Q: A phenylalanine sits on an exposed strand of this target, an immunoglobulin-like domain-containing protein from Vibrio, facing a 69-residue minibinder.

The target sequence is MIDTAPEKTTITDTIDVVTVDLSADVATIAEGVDGDNQPNQITYTATLSGGVANNDITVTLANGEEIVIKAGDSSGNVSIDVQDDDVYQDSEIIENNINTVVEGAGNPQLEFLVKAEDTGATVTVA

The starting binder is SRSEREELIAELFREAYEAFKEAGGEDLSYEELYEIFREAWEETFGPPDDDDKDEFENYFLQFVKFLER

Predicted complex (target, then binder):
């Protein structure tokens, strides 16, 4: 018997939806420099799920930084130093999120490129 | 890999786009698009409550923006 019931086993006519989310490399961070005299940095990564970039994608963050995901890649990142004036007034949280996502030109654009709302980019100051 | 939430968001857009095409596509009013997206949301996440309103509106606006390009 040939399996002729394609319900939910293969769906080859669906559109591609690519999502972009933001993450931080740490969940907590200390102010200043500690230990090996290394700067306290947060590295933010913008990650595509469901596909890779067809064109350079520029992700602008709420903190004013930009991440570029190069064509052919599925992620990009940027690192920032944690400065005293960013967390001085009883603030215990550094928040960030995706502000805008702009897909470049030159190649066919993705059918849907959606920025995710609930990202894991909040960092607690310890 | 894609989180379960991101998979549901992708499904939401697929369902909404299929309904958009079936309902007539480019001739639909903004209100008709809103209802299509709301129905897709309900099928995916259940009826939106007050806590979901901002998220729903954000994704709906993204959906409309992609349709216009």

How do they meet?

A: Binder F13, Y17, F63 and F66 gather around that phenylalanine, target F112. The binder's first helix also reaches target I15, V17 and S49, while its third follows the stretch from L113 to E117. All structures and effects on binding here are a prediction model's presumably reasonable guesses, not measurements.

Q: Trial 1 edits the binder with R5E+E6R+E55L. What happens?

A: It comes out far ahead in the prediction and becomes the baseline. Binder E6 lay near target D21, acid against acid; R6 instead rests on S49 and G50. The pose shifts, and binder R2 forms a salt bridge with D21. L55 adds target K115 to the E117 contact that E55 made. Where R5 had no lasting contact, E5 touches target A116 and hydrogen-bonds to the E117 backbone, despite their like charges. Relieving repulsion at positions 6 and 55 plausibly helps, but no edit is isolated.

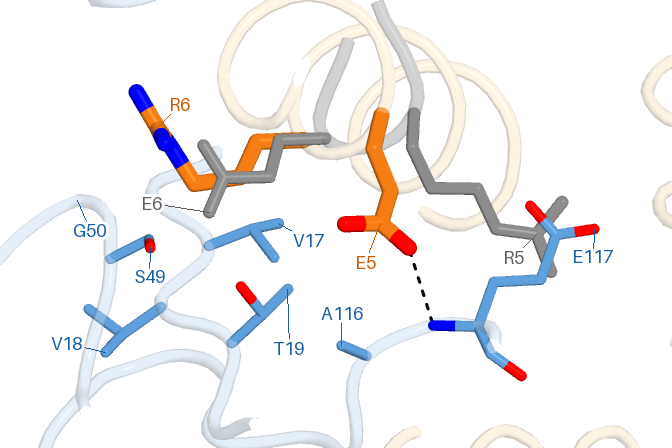
E6R and R5E near target S49, G50, A116 and E117, with the old binder overlaid on the new pose, old side chains gray, new ones orange and target residues blue. Each close-up shows one of several predicted models, with close polar atoms joined by dashes; some don't hold up in repeat predictions, and the text doesn't count them.

Q: What about R6I+A23N+F66L in trial 2?

A: It is predicted to impair binding greatly, leaving no reliable pose. Binder R6 lay against target S49 and G50, and F66 against E111 and F112, while A23 had no regular partner. Shorter side chains at 6 and 66 may fail to reach those surfaces.

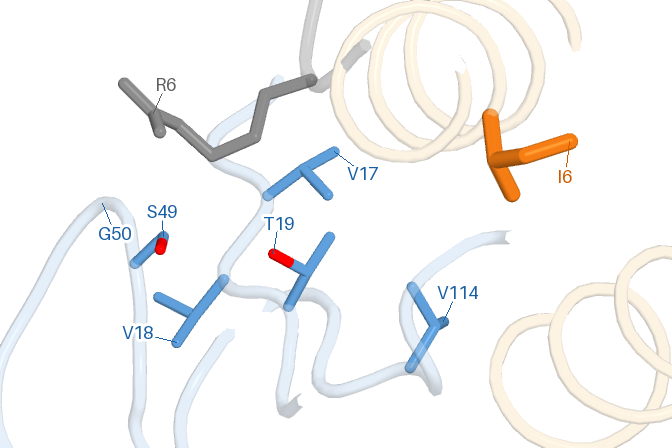
R6I overlaid on the earlier pose, near target V17, T19, S49 and G50.

Q: Trial 3 is I9M+N58Y+Q62G. How does it fare?

A: It is far inferior by the score. Binder M9 keeps target V17 but trades V114 for T19 and A116. Y58 retains the hydrogen bond N58 made to the target's K115 backbone and adds V114. G62 gives up the V114 contact of Q62 and only grazes F112, and binder F13 loses V114 too. Disturbed packing there may be the cost, and glycine also tends to destabilize helices.

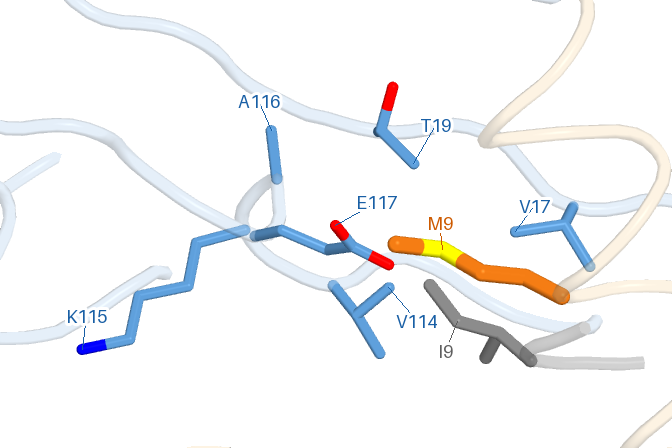
I9M among target V17, T19, V114 and A116.

Q: And trial 4, E5H+Q62W+K65T?

A: This underperforms badly in silico, and the binder cannot be placed with confidence. In the baseline, binder E5 bonds to the target's E117 backbone, Q62 lies on V114, and K65 bonds to Q109. Tryptophan may crowd the strand, and threonine may be too short to replace lysine.

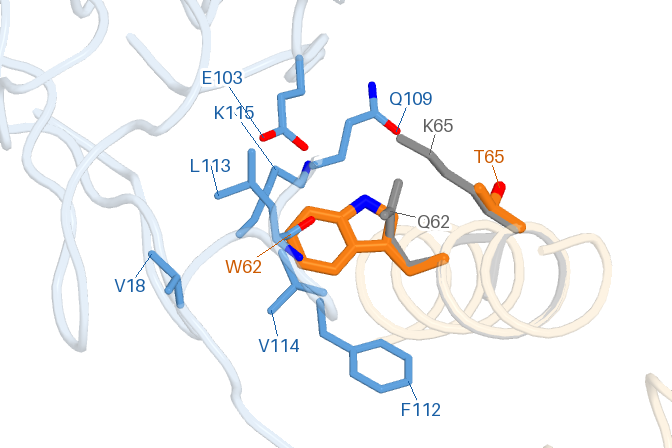
Q62W and K65T overlaid on the earlier pose, near target E103, Q109, F112 and V114.

Q: Trial 5 brings E5Y+A10S+K65I. What is the result?

A: The set is predicted to be very harmful, with no dependable pose. The edits replace the binder's hydrogen-bonding partners for target E117 and Q109, and put a polar serine where A10 touched target I15. Isoleucine's side chain cannot hydrogen-bond, though the blame may be shared.

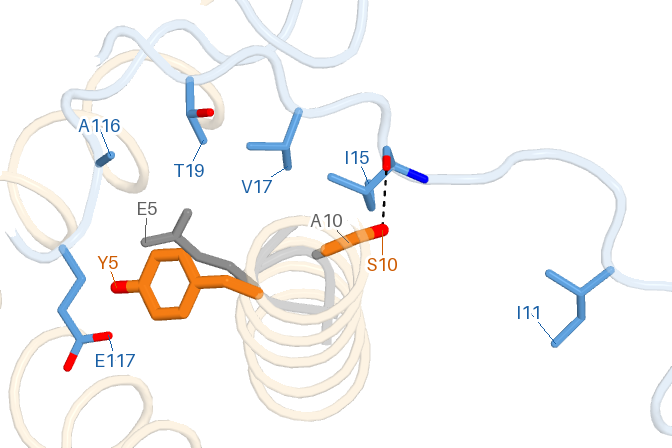
E5Y and A10S with target I15, V17, A116 and E117.

Q: How does R2H+A10Y+Y59F do in trial 6?

A: It falls far behind in the prediction and yields no trustworthy pose. Histidine, mostly uncharged, would probably weaken the salt bridge binder R2 makes with target D21. F59 lacks the hydroxyl with which Y59 presumably bonds to the target's K115 backbone, and Y10 puts a rigid ring beside target I15.

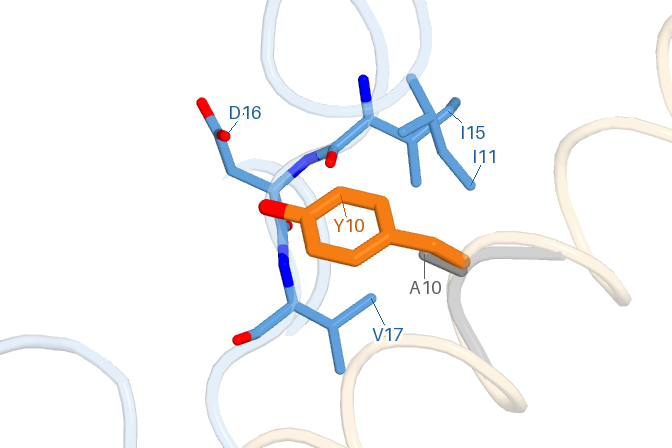
A10Y overlaid on the earlier pose, near target I11, I15 and V17.

Q: What does trial 7, R2K+L55N+Q62L, give?

A: By the score it is far inferior, with no credible pose to inspect. Lysine preserves the charge facing target D21. Suspicion therefore falls more on binder N55, which offers less nonpolar surface to target K115 and E117, and on L62, a branched side chain where Q62 met V114.

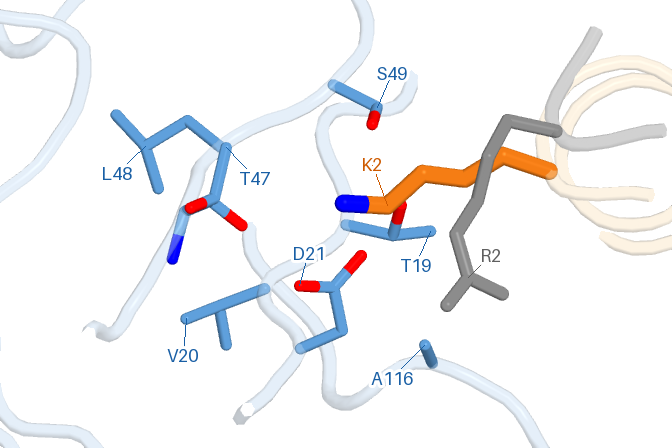
R2K overlaid on the earlier pose, near target T19, D21 and S49.

Q: Trial 8 makes R2F+E5Q+F66S. Where does that land?

A: A large impairment of binding is predicted, and no pose is convincing. Binder F2 cannot form a salt bridge with target D21, and S66 removes the ring covering E111 and F112. Q5 could in principle still bond to the target's E117 backbone, but its own effect is hidden.

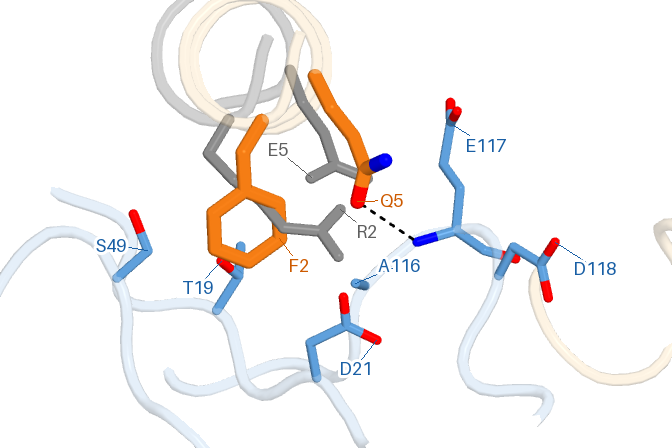
R2F and E5Q with target D21, S49, A116 and E117.

Q: What about E5Y+A10R+F13Y in trial 9?

A: It plainly underperforms in silico. Binder Y5 touches target E117 but loses the backbone bond and A116. Y13 keeps F112 while losing I15 and V114. R10 preserves the I15 contact of A10, bonds to that residue's backbone and reaches V17. The losses may outweigh this gain.

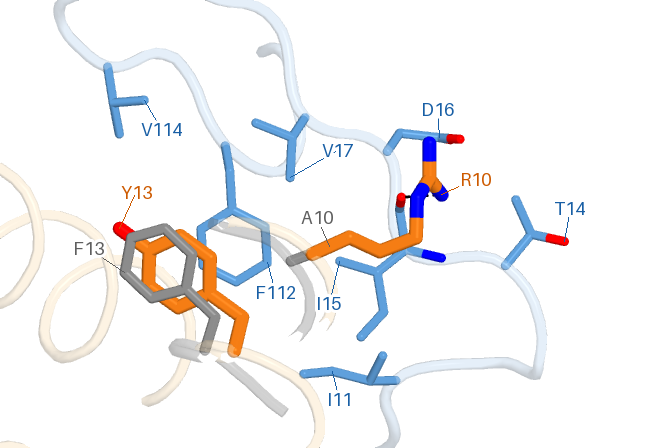
F13Y and A10R near target I15, V17, F112 and V114.

Q: Trial 10 is I9L+K65F+R69I. What is predicted?

A: It comes out far behind. Binder L9 holds target V17 but not V114. F65 loses the bond to Q109, I69 loses a faint touch on E111, and neither finds another partner. Binder N58 also releases the target's K115 backbone, so the third helix seems less well anchored.

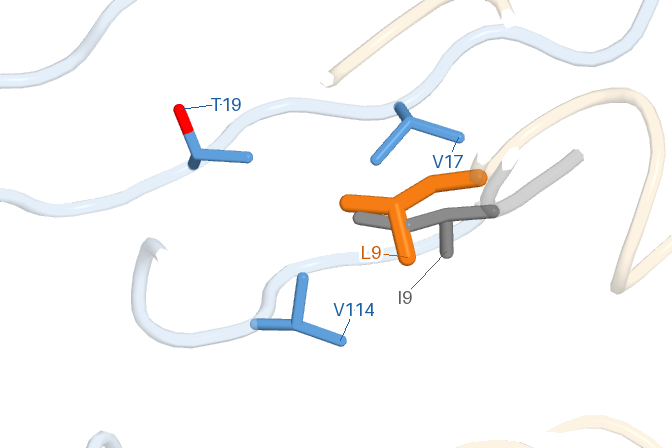
I9L beside target V17, T19 and V114.

Q: And L8R+A10R+Q62A in trial 11?

A: These are predicted to improve binding clearly, and all are carried into the new baseline. Binder R10 keeps the contact with target I15 and adds a hydrogen bond to its backbone. A62 brushes F112, L113 and V114, where Q62 rested on V114; a small, helix-favoring residue may let the surfaces sit closely. Position 8 makes no lasting contact before or after. A10R also appeared in trial 9, so its benefit is plausible but unproven.

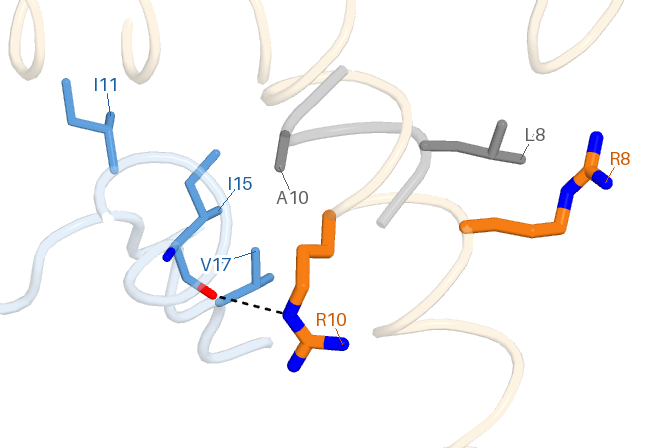
A10R and L8R, with target I11, I15 and V17.

Q: How does trial 12, F13A+R14E+D52R, compare?

A: It is predicted to be harmless but no better, so the baseline stays. Binder A13 keeps target F112 and loses V114, while binder I9, A62 and F63 close in on F112, perhaps compensating. E14 trades target T12 for T14 and, still touching I15, bonds to its backbone. Position 52 remains without a partner, and binder K65 loses its bond to Q109.

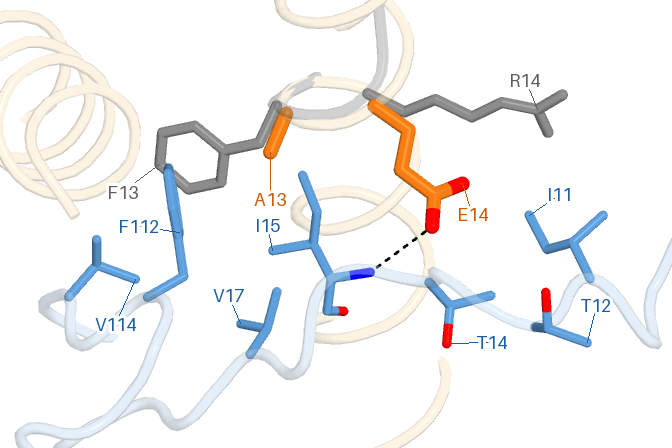
F13A and R14E near target T12, T14, I15, F112 and V114.

Q: Trial 13 uses F13A+E22A+Y30R. What follows?

A: This one is clearly inferior by the score. Binder A13 again loses target V114 as its neighbors close around F112, and binder R69 loses its bond to the E111 backbone. Positions 22 and 30 have no regular target contact in either form, so the contacts do not readily explain the difference from trial 12.

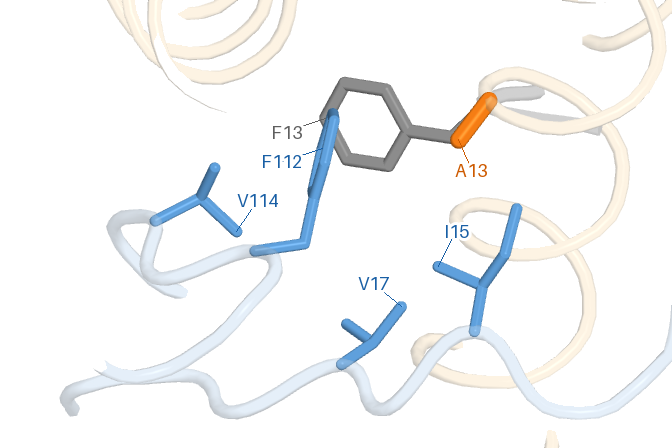
F13A with target I15, V17, F112 and V114.

Q: What does E5D+E18Q+K65M do in trial 14?

A: It is predicted to be very harmful. The shorter binder D5 stays near the negative charge of target E117 but loses the backbone bond and A116. M65 forfeits both the Q109 bond and the salt bridge with target E103 that K65 makes in this baseline. Q18 drops only a marginal contact with T12, so the other edits look likelier causes.

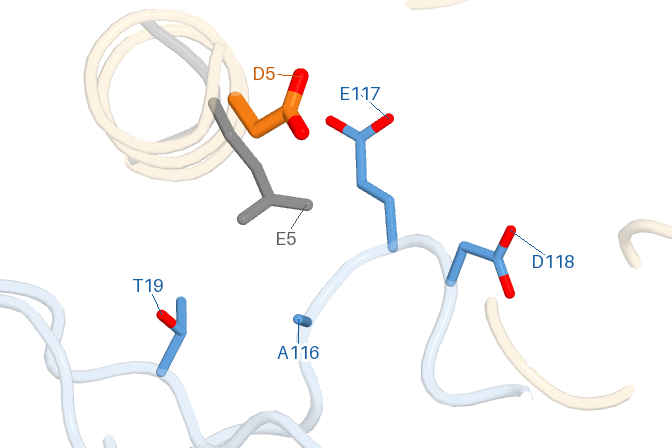
E5D near target T19, A116, E117 and D118.

Q: Trial 15 is N58Y+A62L+R69E. How does it turn out?

A: It trails far behind in the prediction, without a reliable pose. Binder N58 bonded to the target's K115 backbone and A62 sat close to F112 through V114, so larger residues may crowd that strand. E69 replaces an arginine bonded to the L110 and E111 backbone with an acid that E111 could repel.

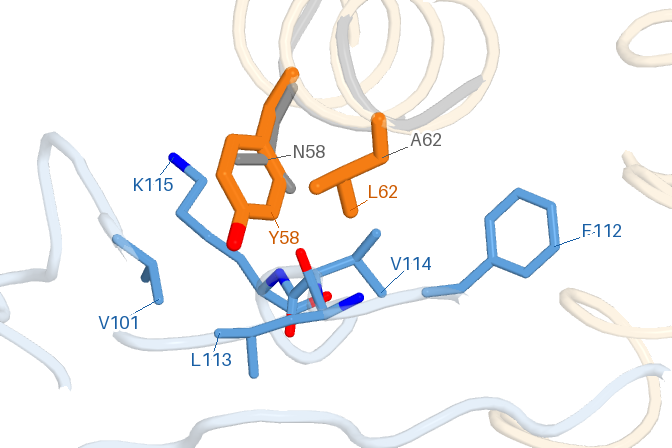
N58Y and A62L overlaid on the earlier pose, along target F112, L113, V114 and K115.

Q: And trial 16, R2K+I9L+R69F?

A: It is about level by the score, and the baseline stands. Binder K2 keeps the salt bridge to target D21. L9 retains V17 without V114, and F69 gives up the bonds to the L110 and E111 backbone. This tolerance points toward K65F as the trouble in trial 10, and away from R2K in trial 7, although the baseline has since changed.

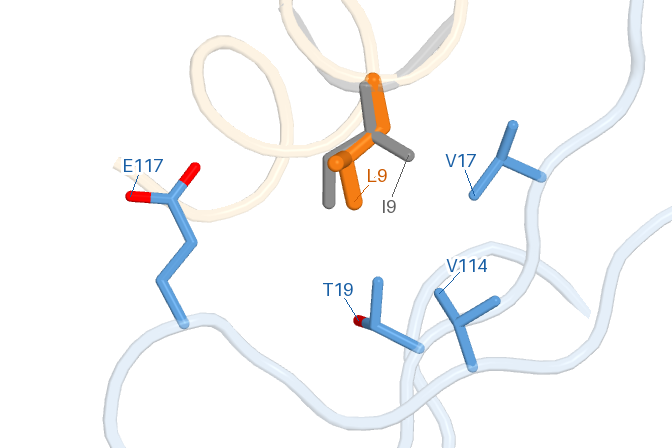
I9L with target V17, T19, V114 and E117.

Q: Which design is best overall?

A: The one from trial 11, which far outperforms the start in silico and has a confidently predicted interface. It carries R5E+E6R+L8R+A10R+E55L+Q62A.

Its sequence is SRSEERERIRELFREAYEAFKEAGGEDLSYEELYEIFREAWEETFGPPDDDDKDLFENYFLAFVKFLER

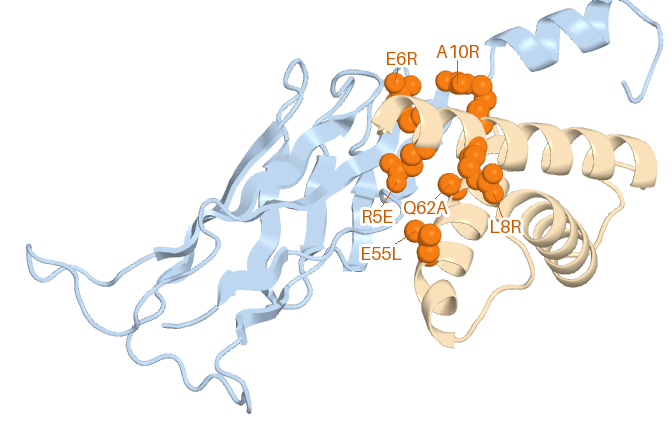
The final complex, with the target pale blue, the binder pale orange and side chains that differ from the start as orange spheres.

Q: What does this target want from a binder?

A: The predictions favor nonpolar cover for target V17, F112 and V114, supplied by binder I9, F13, Y59 and F66, with some latitude at 9 and 13. Around that core they favor positive charges facing acids: arginine or lysine at binder position 2 for target D21, and lysine at 65 for E103 and Q109. Target backbone offers further anchors, with binder R10 bonding to I15, N58 and Y59 to K115, and E5 to E117. R6 and L55 suit the edges, alanine fits at 62, and R69 appears replaceable.

The predictions argue against acids at binder positions 6 and 55, and against glycine, leucine or tryptophan at 62. Every variant that replaced E5, K65 or F66 also fell behind. Since edits always came in groups, these preferences remain inferences.